Client: The target is chorismate mutase from Thermotogae, possibly just one domain of it. Its sequence is: MKAIRGATSIEKDCQEEIRDSVIELMEEIFSRNEITELHSVIFTVTNDITSYNPATAFRKVFNQSDVALLCLYEASFENSPGGIIRVLLHCESETKNFVYLRRAKNLRPDKVQAGDSKA

My starting minibinder has 87 residues: DPEVEELVRVAESGGEITEEQAERMLRVLKRYYRRYRARGRQIAELRFELLTAAVKRAARRSPAELKKAYRRAAAYLRKVAEAEANQ

Structure prediction before any mutation:
């Protein structure tokens, strides 16, 4: 069992941009990892994302409902960036490559001491 | 699979991807999706659906994005086709 993290950003709170960002992020995660079984996918969104649920976007691409899906609001603090979509996968995988796209690449400085985010 | 070999050749050519080539990629991805759906192979099924969505998205955004999505789809199809040939 491994946990794989990813994140991306949107600029406009709309269905099309949220769907496109989810497709881009998930495809990159599966391209960079040798995942053999998927157990759960947990999305979080910042409070300024209200127009469309990224878990719904993923479910529409993936027509099976046997994978546990959940979407949560991300806790908001002073100076928290807006427009962020994060994902956590629980899976069987040979690899554990985390994926940060778009503005989410800038989140690495906030994780300097984390072993999985060292550049 | 001669269809996958042709898709790979197009991906490796370095040229821009035409609308006809993108449509052919989508048809092959759908064929593999149906095959793996029938076999109950969860991850392969998901990969083909994600690759299909990525190609469709890229086709309406830019030639550079379409080329990237096409190359990724071709690479995965080659991997799967080679694995099937070795069974």
């Amino acid at each position: 069992m491994k946990a794989i993290r990813g994140a991306t950003s949107i600029e406009k709170d709309c269905q099309e941009e949220i769907r496109d960002s989810v497709i881009e992020l998930m495809e990159e995660i599966f391209s960079r990892n040798e995942i053999t079984e998927l157990h759960s996918v947990i999305f979080t969104v910042t409070n300024d994302i209200t127009s469309y649920n990224p878990a719904t976007a993923f479910r529409k691409v993936f027509n099976q409902s046997d994978v546990a899906l959940l979407c949560l609001y991300e806790a908001s603090f002073e100076n928290s960036p807006g427009g962020i979509i994060r994902v956590l996968l629980h899976c069987e995988s040979e690899t554990k490559n985390f994926v940060y796209l778009r503005r989410a690449k800038n989140l690495r400085p906030d994780k300097v001491q984390a072993g999985d985010s060292k550049a | 699979d001669p269809e996958v070999e042709e898709l790979v050749r197009v991906a490796e050519s370095g040229g821009e991807i035409t609308e006809e080539q993108a449509e052919r990629m989508l048809r092959v991805l759908k064929r593999y999706y149906r095959r793996y759906r029938a076999r109950g192979r969860q991850i392969a099924e998901l990969r083909f659906e994600l690759l299909t969505a990525a190609v469709k998205r890229a086709a309406r955004r830019s030639p550079a994005e379409l080329k990237k999505a096409y190359r990724r789809a071709a690479a995965y199809l080659r991997k799967v086709a080679e694995a099937e040939a070795n069974q």

What site does it occupy?

Consultant: A hydrophobic patch around the target's Phe30, Phe58, Val61 and Phe62, bordered by acidic residues. The binder's third helix lays Ile43, Leu46 and Leu50 along this surface, while its fourth offers Arg72 and Lys79 to target glutamates. All structures and binding outcomes here are predictions, with no measurements behind them.

Client: Would Leu46 to Met, Arg60 to Glu, Arg72 to Gln and Lys79 to Tyr be worth adopting in the binder?

Consultant: No, predicted binding declines sharply, and no reliable pose emerges. The three basic residues form salt bridges with the target's Asp20, Glu27, Glu28 and Glu34. Removing them, and putting an acid near Asp20, probably spoils the charge match. The methionine's own effect cannot be separated out.

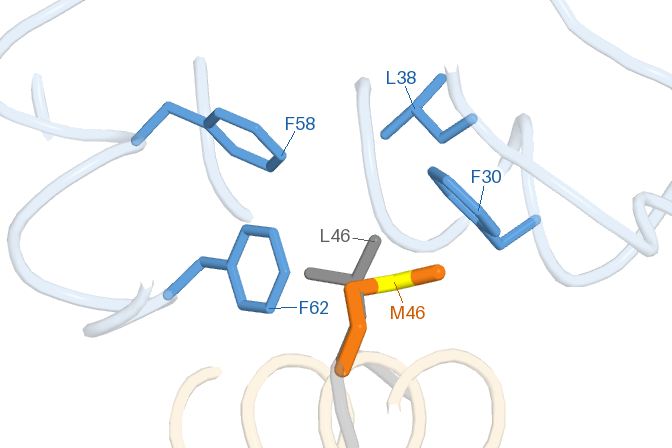
Leu46 to Met is overlaid on the earlier pose near target Phe30, Phe58 and Phe62, with the old side chain gray, the new orange and target residues blue. In every panel, a dashed line is a polar contact in that particular model; the discussion ignores those that don't recur across predictions.

Client: Does the mutant with Ile43 to Tyr and Glu45 to Ser bind more poorly than the incumbent, as my colleague thinks?

Consultant: Yes, it is predicted to be far weaker. Ile43 rests against the target's Ile35, Thr36 and Glu37; tyrosine keeps Ile35 but trades the others for Phe30. Serine loses the hydrogen bond to target Gln64, and binder Leu46 leaves target Phe58. The larger ring may unseat the helix.

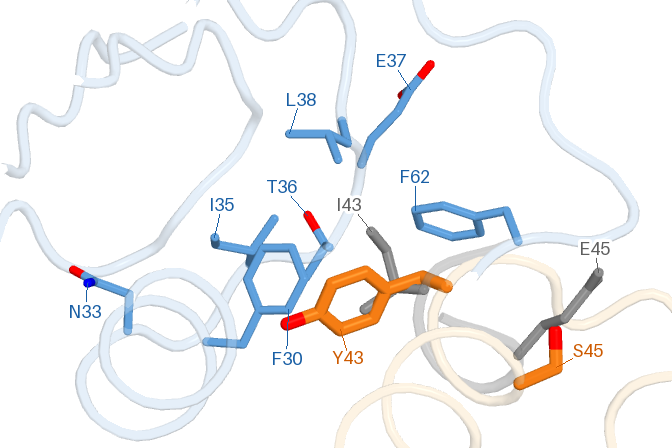
Ile43 to Tyr and Glu45 to Ser appear with target Phe30, Ile35, Thr36 and Glu37.

Client: Can I order Arg47 to Met with Glu49 to Trp without losing binding?

Consultant: No, binding is expected to drop. Methionine still touches target Phe30 but cannot donate arginine's hydrogen bond to its backbone. Tryptophan keeps target Val61 and adds Ile23, yet binder Leu50 loses Val61, so the added bulk may just displace existing packing.

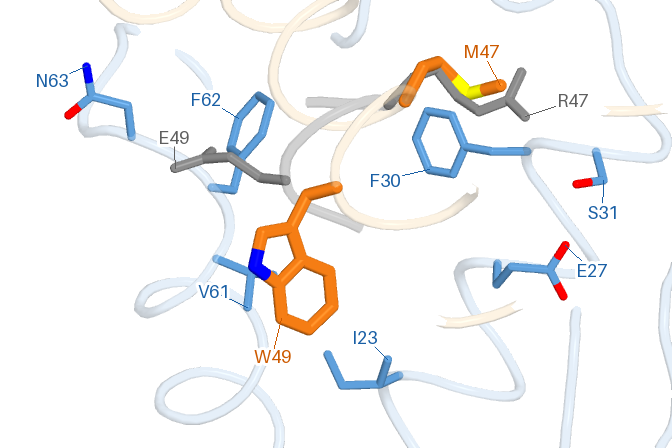
Arg47 to Met and Glu49 to Trp appear with target Ile23, Phe30 and Val61.

Client: How do Tyr33 to Thr and Glu45 to Thr change affinity?

Consultant: They raise predicted affinity, and this mutant becomes the incumbent. Position 33, on the second helix, has no steady target contact before or after. Thr45 only grazes target Gln64, giving up a hydrogen bond. Elsewhere, binder Arg57 gains target Ile23 while binder Leu50 loses target Glu27. These contacts do not readily explain the gain.

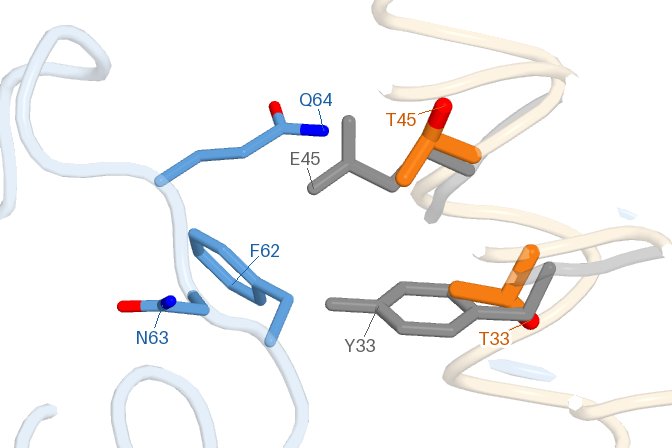
Glu45 to Thr and Tyr33 to Thr appear with target Phe62, Asn63 and Gln64.

Client: With both threonines carried forward, what do Leu46 to Val and Lys79 to His do to the strength of the complex?

Consultant: They weaken it greatly in the prediction. Valine retains the target's Phe30 and Phe62 but no longer reaches Phe58, and it suits helices less well than leucine. Histidine, shorter and mostly neutral, loses lysine's salt bridge to target Glu34. Either loss could matter.

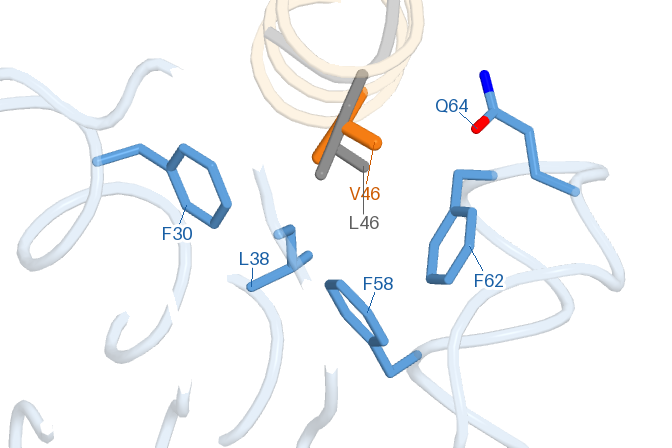
Leu46 to Val appears with target Phe30, Phe58 and Phe62.

Client: Would Arg57 to Tyr with Arg72 to Ser be worth keeping?

Consultant: No, computed binding declines. Tyrosine lies against the target's Arg19 and Ile23 but gives up the salt bridge to Glu24 and the hydrogen bond to Asp20's backbone. Serine merely brushes target Glu27, where arginine pairs with both Glu27 and Glu28. Binder Arg60 also loses its salt bridge, suggesting a looser hold on the acidic border.

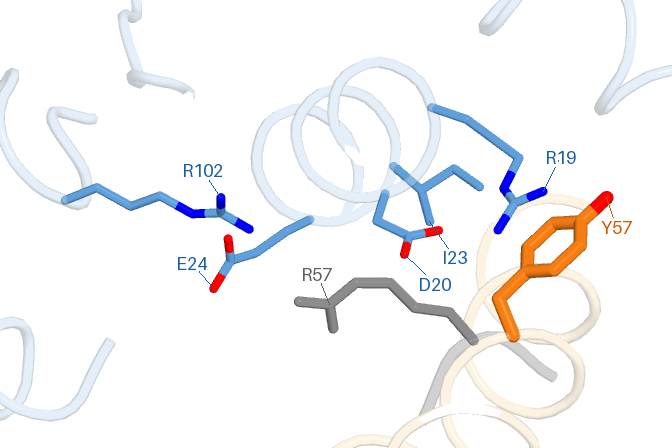
Arg57 to Tyr appears with target Arg19, Asp20, Ile23 and Glu24.

Client: My colleague expects poorer binding from Gln42 to Lys, Leu46 to Glu, Arg72 to His and Lys79 to Arg. Is that so?

Consultant: Yes, predicted binding is much poorer, with no dependable pose. Glutamate would put a charge among the target's phenylalanines, where shedding water is costly. The edits also threaten Gln42's hydrogen bond to target Asp66 and Arg72's salt bridges, so several causes are plausible.

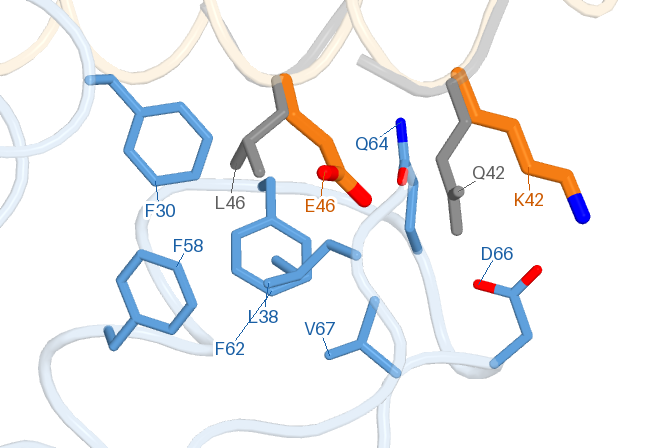
Leu46 to Glu and Gln42 to Lys are overlaid on the earlier pose near target Phe30, Phe58, Phe62 and Asp66.

Client: Can I order Leu50 to Pro, Leu51 to Glu, Arg57 to Leu and Arg72 to His and still retain binding?

Consultant: No, expect a steep drop; the binder cannot be placed with confidence. Leu50 nestles against the target's Met26, Phe30, Phe58 and Val61, and proline would probably disturb both that packing and the helix itself. Glu51 would also face target Glu27, a like charge.

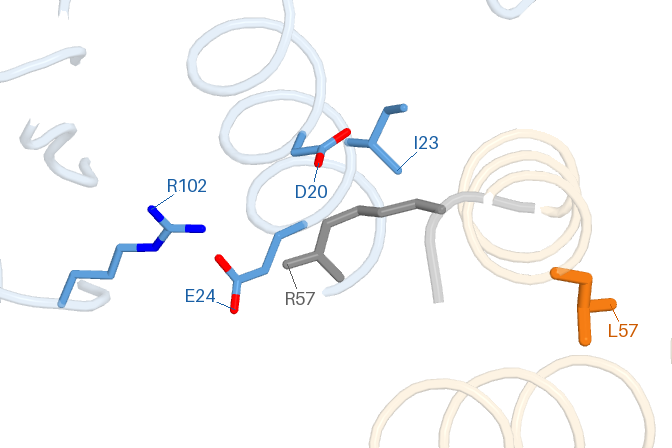
Arg57 to Leu is overlaid on the earlier pose near target Asp20, Ile23 and Glu24.

Client: How do Arg37 to Leu, Arg47 to Tyr, Leu50 to Lys and Leu51 to Ala change affinity?

Consultant: They lower predicted affinity greatly and leave the pose uncertain. Arg37 hardly reaches target Asn63, so I suspect the other edits more. Lysine brings a charge into Leu50's hydrophobic seat, alanine trims the side chain lying on target Glu27, and tyrosine changes what meets target Phe30.

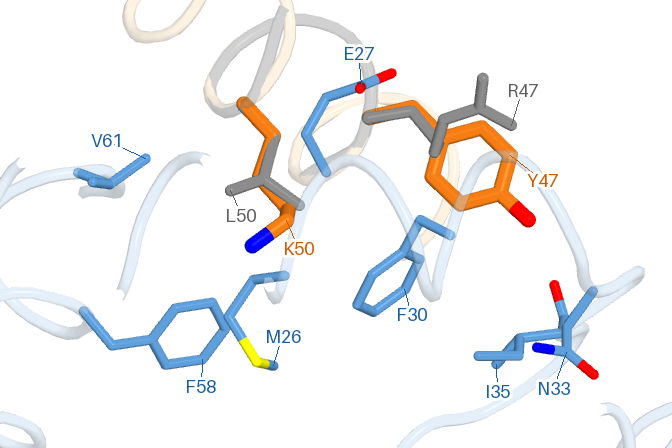
Leu50 to Lys and Arg47 to Tyr are overlaid on the earlier pose near target Met26, Phe30, Phe58 and Val61.

Client: What do Arg47 to Asp, Glu49 to Val, Leu51 to Trp and Arg72 to Ser do to the complex?

Consultant: They weaken the modelled complex severely, leaving no trustworthy contacts to read. In the incumbent, Arg47 covers target Phe30 and Arg72 pairs with target Glu27 and Glu28. Short aspartate and serine seem poor substitutes, especially with aspartate adding negative charge near an acidic surface.

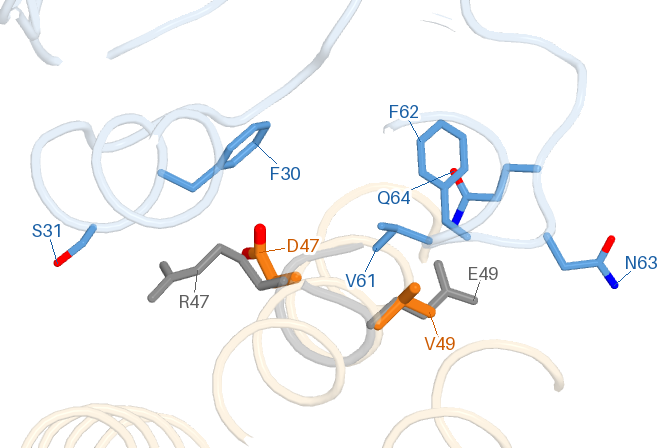
Glu49 to Val and Arg47 to Asp are overlaid on the earlier pose near target Phe30, Val61 and Phe62.

Client: Would Ile43 to Glu, Leu46 to Val, Arg47 to Asn and Arg72 to Val be worth adopting?

Consultant: No, predicted binding falls a long way, and no clear pose remains. Glutamate puts a charge where isoleucine lies along the target's Ile35 to Leu38. Val46 and Asn47 offer less reach toward the aromatic patch, and Val72 cannot form salt bridges. Packing and charge pairing probably suffer together.

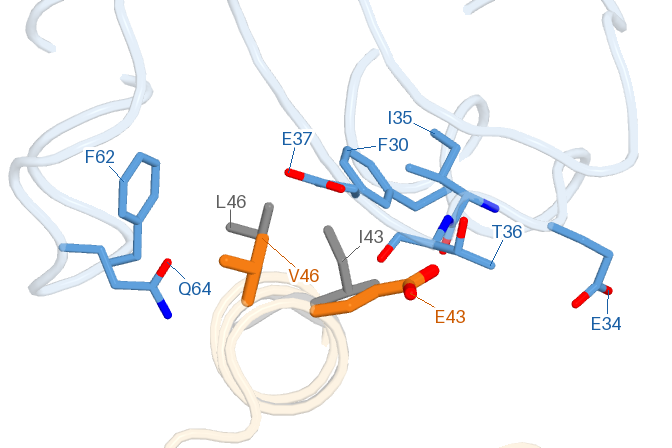
Ile43 to Glu and Leu46 to Val are overlaid on the earlier pose near target Phe30, Ile35, Glu37 and Phe62.

Client: My colleague thinks Glu49 to Leu with Leu50 to His binds more poorly than the incumbent. What is your opinion?

Consultant: The prediction agrees, by a wide margin, and gives no settled pose. Leucine looks chemically compatible with Glu49's target neighbours, Val61 and Phe62. I therefore suspect histidine's polar ring in Leu50's hydrophobic seat, although this pair isolates neither edit.

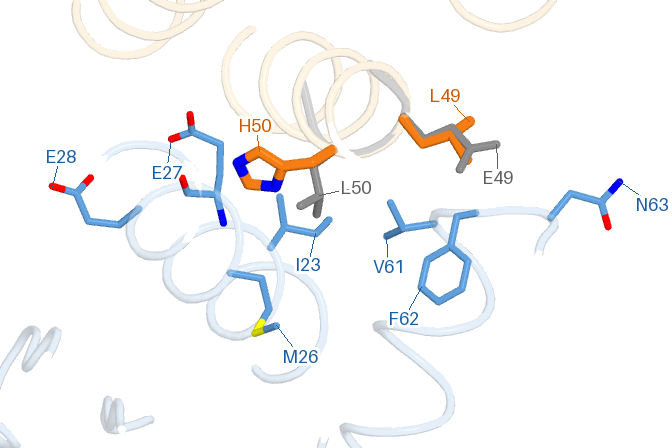
Leu50 to His and Glu49 to Leu are overlaid on the earlier pose near target Met26, Val61 and Phe62.

Client: Can I order Val8 to Leu, Leu46 to Phe, Arg47 to Tyr and Glu49 to Phe without losing binding?

Consultant: No, binding is expected to drop heavily. Phe46 keeps target Phe62 but loses Phe30 and Phe58. Tyr47 stays on target Phe30, while Phe49 retains target Val61 and loses Phe62. Position 8 makes no steady contact either way. The rings may simply fit poorly, despite the aromatic surface opposite.

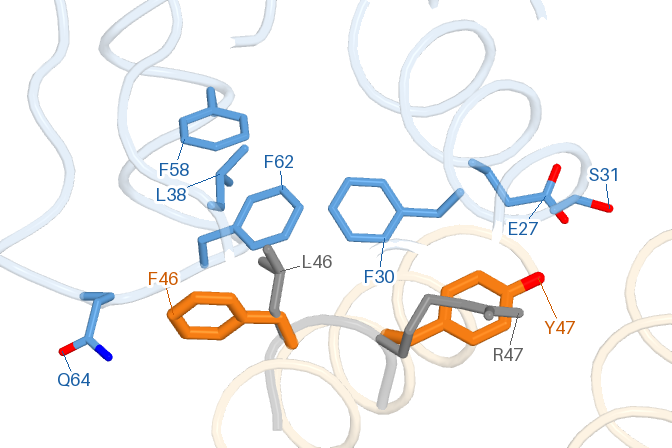
Leu46 to Phe and Arg47 to Tyr appear with target Phe30, Phe58 and Phe62.

Client: How do Leu46 to Tyr and Arg57 to Leu change affinity?

Consultant: They leave predicted affinity about unchanged, so the incumbent stays. Tyrosine keeps target Phe62 and exchanges Phe30 and Phe58 for Val67 and a hydrogen bond to Asp66. Leu57 still lies against target Asp20 and Ile23, shedding arginine's polar bonds but also its proximity to the target's positive Arg102. Gains and losses may cancel.

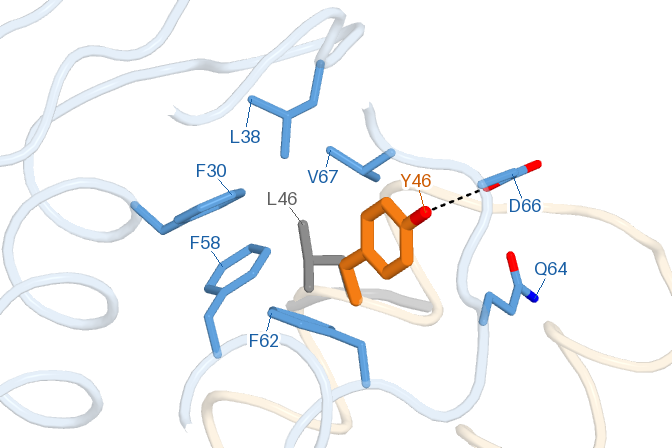
Leu46 to Tyr appears with target Phe62, Asp66 and Val67.

Client: What do Gln21 to Glu, Gln42 to Asp, Glu49 to Phe and Ala75 to Glu do to the strength of the complex?

Consultant: They are predicted to weaken it. Asp42 loses the hydrogen bond to target Asp66 and only skims Phe62. Phe49 again keeps target Val61 without Phe62. Positions 21 and 75 have no lasting target contact, though their added negative charge may be unwelcome at this acidic site.

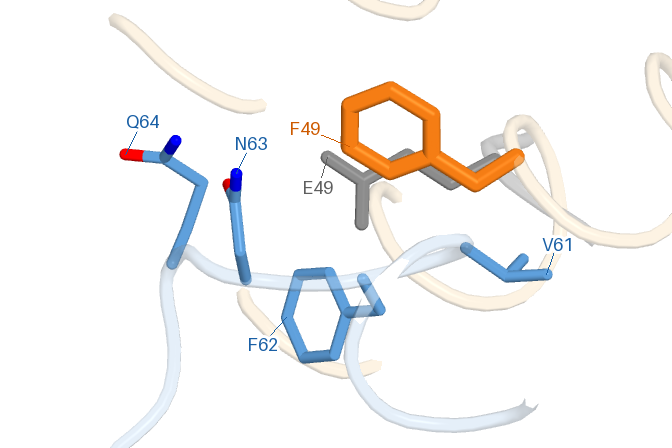
Glu49 to Phe appears with target Val61 and Phe62.

Client: Would Leu50 to Val, Ala53 to Leu, Arg60 to Asn and Arg72 to Lys be worth keeping?

Consultant: No, computed binding declines drastically, without a convincing pose. Valine may underfill Leu50's seat, while leucine may crowd the spot where Ala53 meets target Ile23 and Val61. Asparagine cannot keep the salt bridge to target Asp20, and Lys72 preserves arginine's charge but not its geometry.

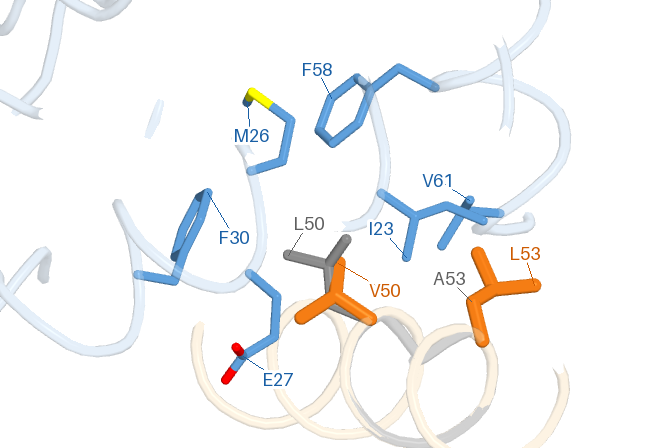
Leu50 to Val and Ala53 to Leu are overlaid on the earlier pose near target Ile23, Met26, Phe30 and Val61.

Client: Do Leu46 to Met, Glu49 to Gln, Arg57 to Met and Lys79 to Arg give poorer binding, as my colleague thinks?

Consultant: No, this mutant is predicted to bind more strongly and becomes the incumbent. Met46 keeps target Phe62 and trades Phe30 and Phe58 for Leu38 and Val67. Gln49 stays on target Phe62 but leaves Val61. Met57 holds target Asp20 and Ile23, without arginine's polar bonds or its like charge near Arg102, and Arg79 preserves the bridge to target Glu34. Binder Leu50 gains target Ile23, Glu27 and Phe62 while losing Val61. Flexible methionines may let the helix settle better, but no single edit can take the credit.

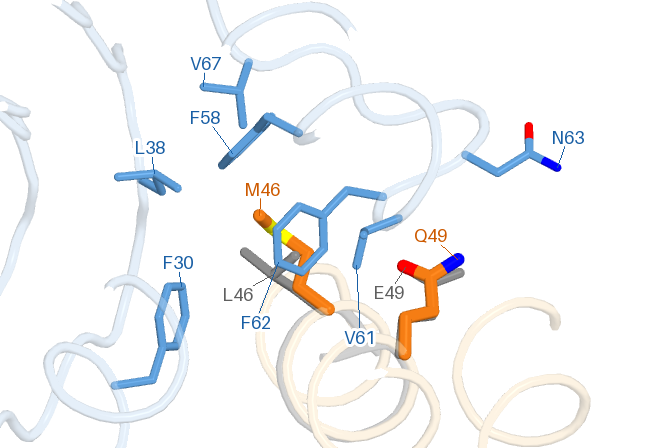
Leu46 to Met and Glu49 to Gln appear with target Leu38, Phe62 and Val67.

Client: Which design is best overall?

Consultant: That one, with a confidently modelled interface and better predicted binding than the start. It carries Thr33, Thr45, Met46, Gln49, Met57 and Arg79: DPEVEELVRVAESGGEITEEQAERMLRVLKRYTRRYRARGRQIATMRFQLLTAAVKMAARRSPAELKKAYRRAAAYLRRVAEAEANQ

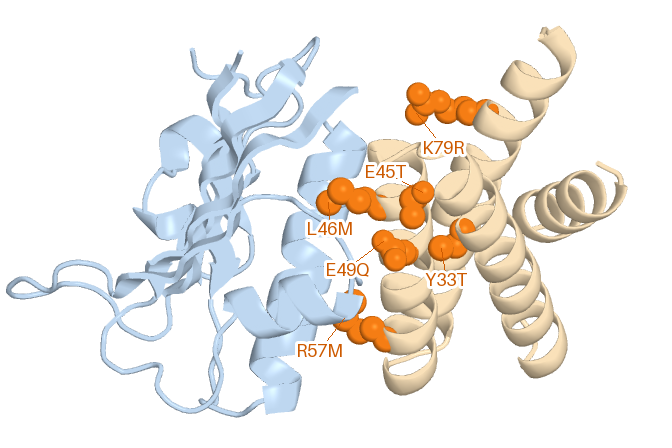
The final complex shows the target in pale blue and the binder in pale orange, with side chains that differ from the start as orange spheres.

Client: So what does this target want from a binder?

Consultant: The predictions favor a hydrophobic stripe on the third helix: Ile43 against target Ile35 to Glu37, Leu50 against target Met26 and Phe30, and small Ala53 beside target Ile23. Position 46 accommodates leucine or, with suitable accompanying edits, methionine or tyrosine. Position 57 can do without a charge, with methionine or leucine supplying the packing.

Around that stripe they favor long, positive side chains: Arg47 by target Phe30 and Glu27, Arg60 and Arg61 by target Asp20, Arg72 by target Glu27 and Glu28, and lysine or arginine at 79 by target Glu34.

They argue against replacing Ile43, Arg47, Leu50 or Arg72, against valine, glutamate or phenylalanine at 46, and against large aromatics at 49. Every mutant combines edits, so these preferences are inferences, but together they point to a snug hydrophobic centre with positive charges facing the target's acidic border.